Substitutions in a nanobody directed at a TfoX/Sxy family protein

A proline, set in a loop between a glutamate-bearing helix and a strand, was the most distinctive residue of the site studied here. The target was a TfoX/Sxy family protein from a Candidatus Dojkabacteria bacterium, possibly a single domain of it, and the binder was a nanobody. All structures and changes in binding were computed from modelled interfaces, and none was measured.

Target sequence: MAYNEDLVGRIRSVLSSRSGVEEKNLFGGLTFAINGNMCCSISDKTGLILRVGTEKYEEALAMPNMQPRMLGEKKMNGMVVAEPAAYASDEDLAKIVNMAADVAAALPPKEKK

Starting nanobody: QVQLVESGGGLVQAGGSLRLSCVVSGSILGSFRMGWYRQAPGKQRELVAAITSKGVTWYVDSVKGRFTISKDNAKKTVYLQMNSLKPEDTADYFCNLKLFYGRVYTVWGQGTQVTVSS

Residues were numbered sequentially along each chain, without an antibody numbering scheme. Initially, the binder's W58 and framework L47 lay against that proline, target P64. Binder T52, K54 and V56 met the helix at target E58, while R33 reached the backbone of target M63. Each mutant was made from, and compared with, the best design so far, called the template.

1. The mutant carrying R33E and V56W was predicted to bind far worse. In CDR1, R33 had rested on target A62 and hydrogen-bonded to the M63 backbone, while V56 in CDR2 lay against target E58. The mutant could not be placed reliably. Glutamate cannot donate to a backbone carbonyl, which may have contributed.

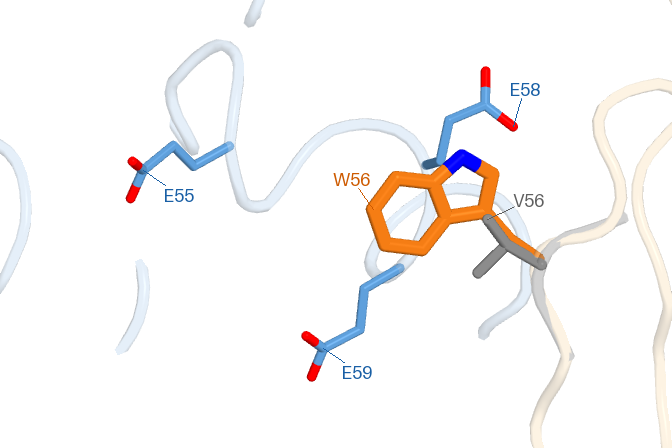
V56W (old side chain gray, new orange) overlaid on the template near target E55, E58 and E59 (blue). These views use one predicted model apiece and draw its polar contacts as dashes; the text counts only contacts that most of the models share.

2. With K98Q and G102R, both in CDR3, the modelled interface improved. Position 98 remained peripheral, grazing target E83 and now also M66 and Q67. Whereas G102 had only brushed the target's M70, G72 and E73, arginine lay along E73 and formed a salt bridge with it. This charge pair was the likelier cause, although it was not tested alone. The mutant became the template.

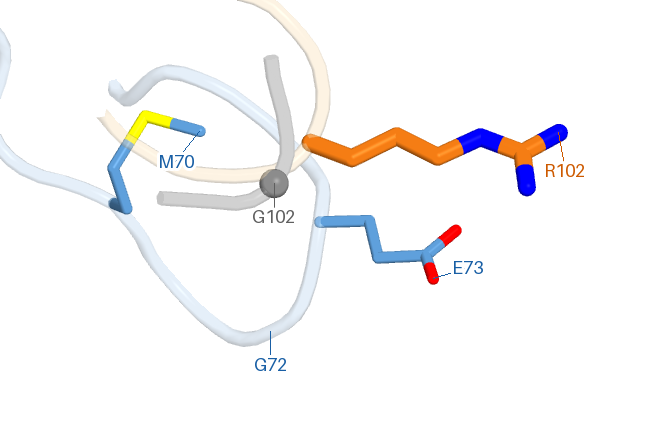
G102R beside target M70, G72 and E73.

3. A50W and T57F together were predicted to weaken binding greatly. Both CDR2 residues had been in marginal contact with target A62, and the mutant had no dependable binding mode. Two large rings may have crowded CDR2 where it approached the helix.

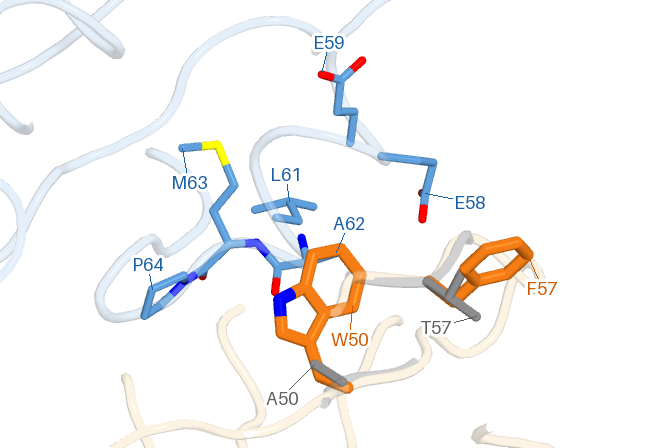
A50W and T57F overlaid on the template near target E58, E59 and L61 to P64.

4. Predicted affinity was far lower after T52D and V104T. T52 had hydrogen-bonded to target E58 and touched A62, and V104 in CDR3 had leaned on target Q67. No reliable complex emerged, but an aspartate facing E58 would be expected to repel it.

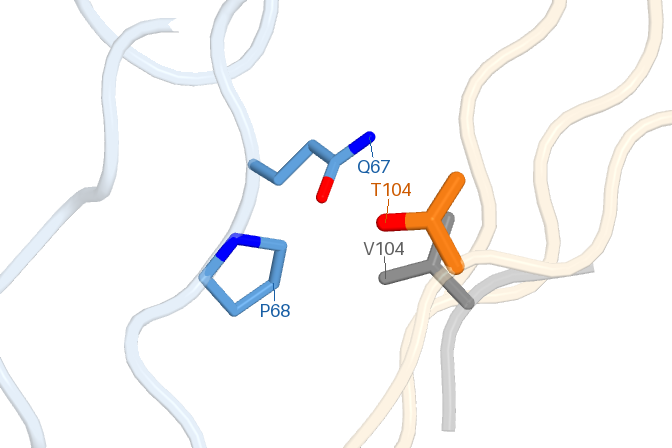
V104T overlaid on the template near target Q67 and P68.

5. Combining R33I with V104L gave a much poorer predicted binder, whose position was uncertain. Isoleucine could not reproduce arginine's hydrogen bond to the target M63 backbone. That loss seemed more serious than a slightly larger side chain at target Q67, though the effects were not separated.

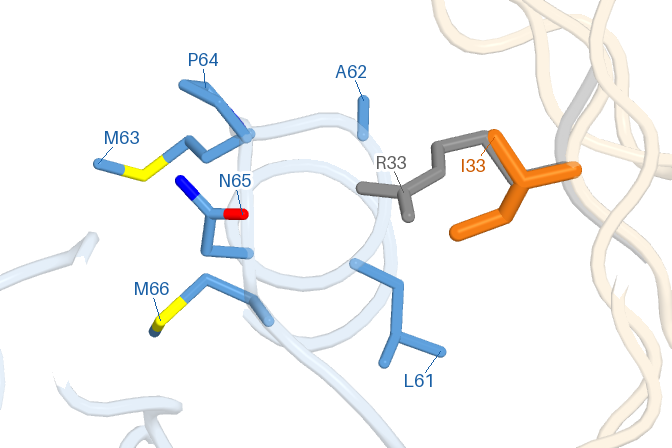
R33I overlaid on the template near target L61 to M66.

6. On introducing S31N and W58F, the modelled interface deteriorated sharply, leaving no trustworthy arrangement. S31 in CDR1 had hydrogen-bonded to target K75, and W58 in CDR2 had covered target A62, M63 and P64. A smaller ring may have covered that nonpolar patch less fully.

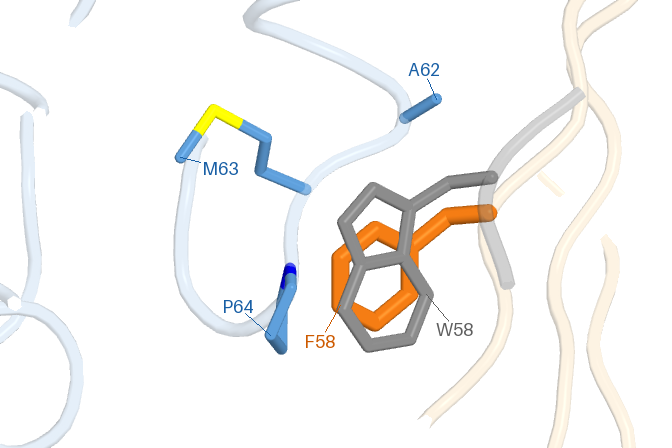
W58F beside target A62, M63 and P64.

7. The CDR3 substitutions R103K and V104H lowered predicted affinity. R103 had skimmed target M70 and V104 had rested on Q67, but neither replacement kept a steady contact. Binder R33 gained a hydrogen bond to the target M66 backbone, which apparently did not compensate.

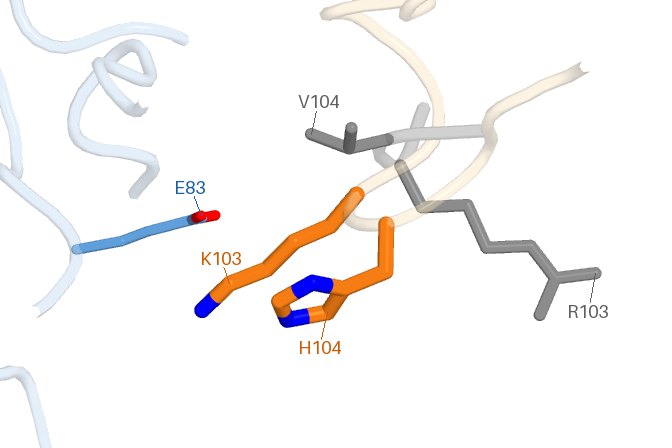
V104H and R103K with target E83, the template overlaid on the mutant.

8. The V56T and F100L mutant was a far poorer predicted binder. V56 had contacted target E58, while F100 in CDR3 had laid its ring on target P68 and made a backbone hydrogen bond to K75. The mutant's placement was unresolved. Aromatic rings stack well on proline, so leucine may have been an inadequate substitute.

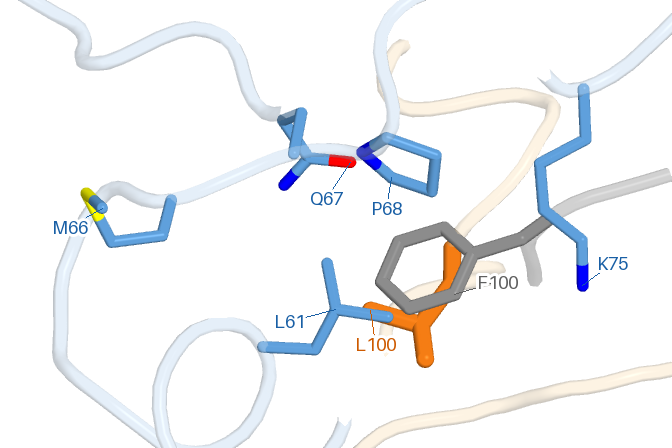
F100L near target L61, M66, Q67, P68 and K75.

9. Pairing R33S with R102Y was predicted to weaken binding severely. The nanobody adopted a different orientation, in which S33 merely grazed target E83 and P84, and Y102 grazed M70 and G72. Both the hydrogen bond to M63 and the salt bridge to E73 were lost, so neither loss could be singled out.

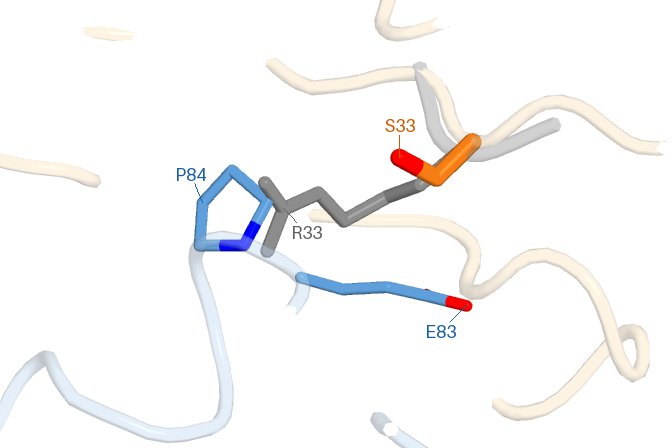
R33S near target E83 and P84, the template overlaid on the mutant.

10. R33I, this time with F100V, gave much lower predicted affinity. The model found no convincing complex. These short, branched side chains offered neither a donor for the target M63 backbone nor a ring for P68, and either deficit may have mattered.

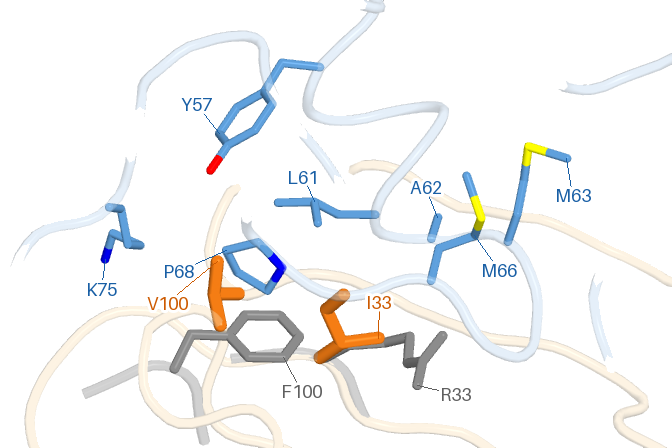
R33I and F100V overlaid on the template near target L61, A62, M63, P68 and K75.

11. The mutant with R33K and F100W was predicted to bind better. Arginine had bonded only to the backbone of target M63, whereas lysine bonded to those of L61, M63 and M66 and rested against L61 and A62. Its ammonium group plausibly suited the carbonyls clustered beyond the helix end. Tryptophan lost the backbone bond to target K75 but spanned L61 as well as P68. Both substitutions were carried forward, their separate contributions unknown.

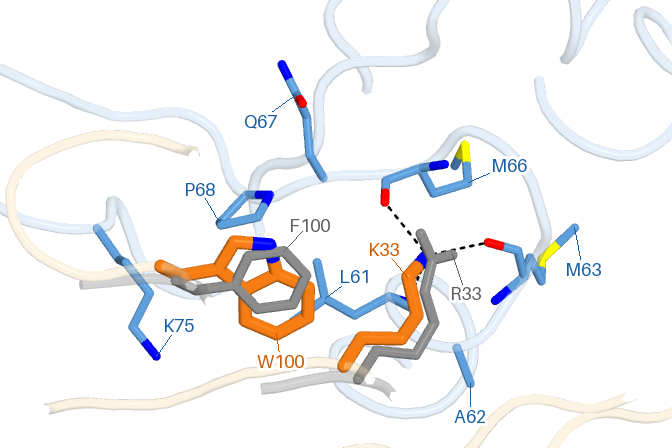
R33K and F100W among target L61, A62, M63, M66, P68 and K75.

12. After W58I and R103M, the modelled interface deteriorated greatly, and no placement was credible. R103 had been only marginally involved with target M70, whereas W58 had covered A62 to P64. Loss of the broad indole was therefore the more probable explanation.

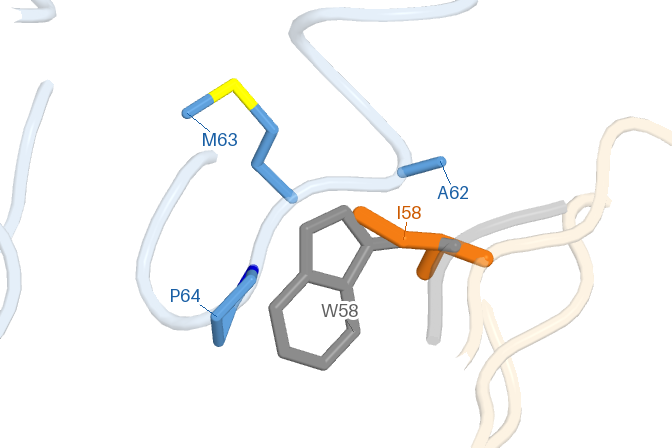
W58I beside target A62, M63 and P64.

13. K33S with T52I produced a far poorer predicted binder that could not be positioned with confidence. Serine was probably too short to reach the three target backbone groups held by K33, and isoleucine could not keep T52's hydrogen bond to target E58.

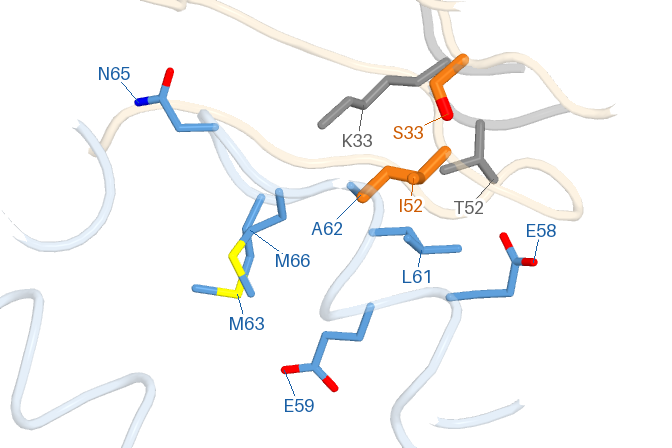
K33S and T52I overlaid on the template near target E58, L61, A62, M63 and M66.

14. Predicted affinity fell with K33R and W58Y. The contacts explained little: arginine kept all three backbone bonds, losing only the packing against target L61, and tyrosine still covered A62, M63 and P64. Notably, arginine could make these bonds too, so they were not unique to lysine.

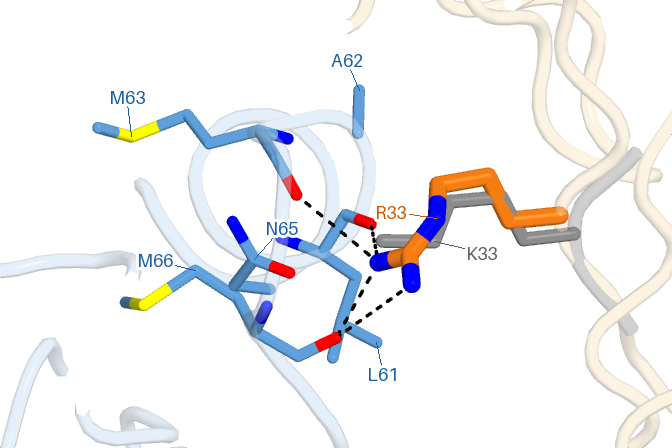
K33R near target L61, A62, M63, N65 and M66.

15. The S31T and K33Y mutant was predicted to bind much worse, and its orientation was uncertain. Threonine retained a hydroxyl like the one that had bonded to target K75. Tyrosine, rigid and uncharged, seemed the greater disruption, being ill suited to replace lysine's bonds to the L61, M63 and M66 backbone.

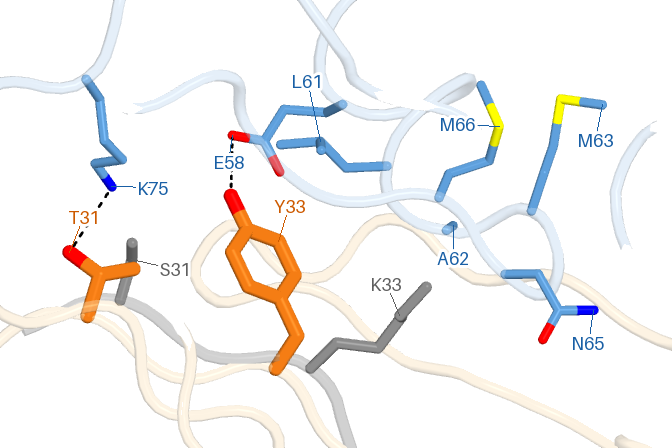
K33Y and S31T near target L61, M63, M66 and K75.

16. T52I combined with V56R was predicted to strengthen binding. Isoleucine gave up the hydrogen bond to target E58 but lay against E58, L61 and A62. Arginine kept valine's contact with E58 and extended to E59, forming a salt bridge. Neither was tested alone, but the tolerance of I52 here suggested that K33S had been the main liability in mutant 13. Both substitutions were retained.

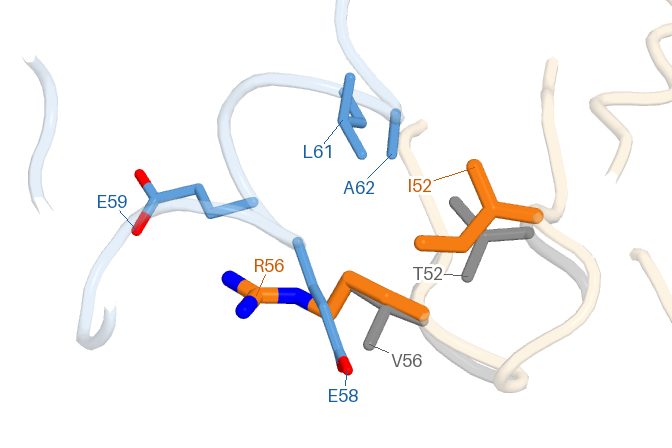
T52I and V56R against target E58, E59, L61 and A62.

The best design overall was mutant 16, which carried R33K, T52I, V56R, K98Q, F100W and G102R. Its interface was modelled with confidence, and it was predicted to bind far better than the starting nanobody.

Final nanobody: QVQLVESGGGLVQAGGSLRLSCVVSGSILGSFKMGWYRQAPGKQRELVAAIISKGRTWYVDSVKGRFTISKDNAKKTVYLQMNSLKPEDTADYFCNLQLWYRRVYTVWGQGTQVTVSS

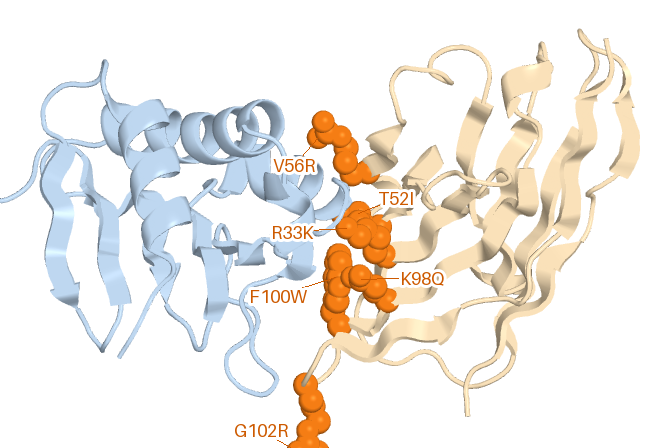
The final complex, with the target pale blue, the binder pale orange and the substituted side chains as orange spheres.

Because substitutions came in pairs, the preferences of this target remained inferences. The predictions favored a long, positively charged donor at binder position 33, facing the backbone of target L61, M63 and M66, with lysine in the best design. They favored tryptophan at 58, over target A62 to P64, and at 100, over L61 and P68. Isoleucine at 52 suited the helix face, and arginines at 56 and 102 paired with target E59 and E73. Binder S31, L47, K54 and V104 supplied supporting contacts. The predictions argued against acidic or uncharged residues at 33, smaller side chains at 58 or 100, aspartate facing target E58, and bulky rings introduced together at 50 and 57.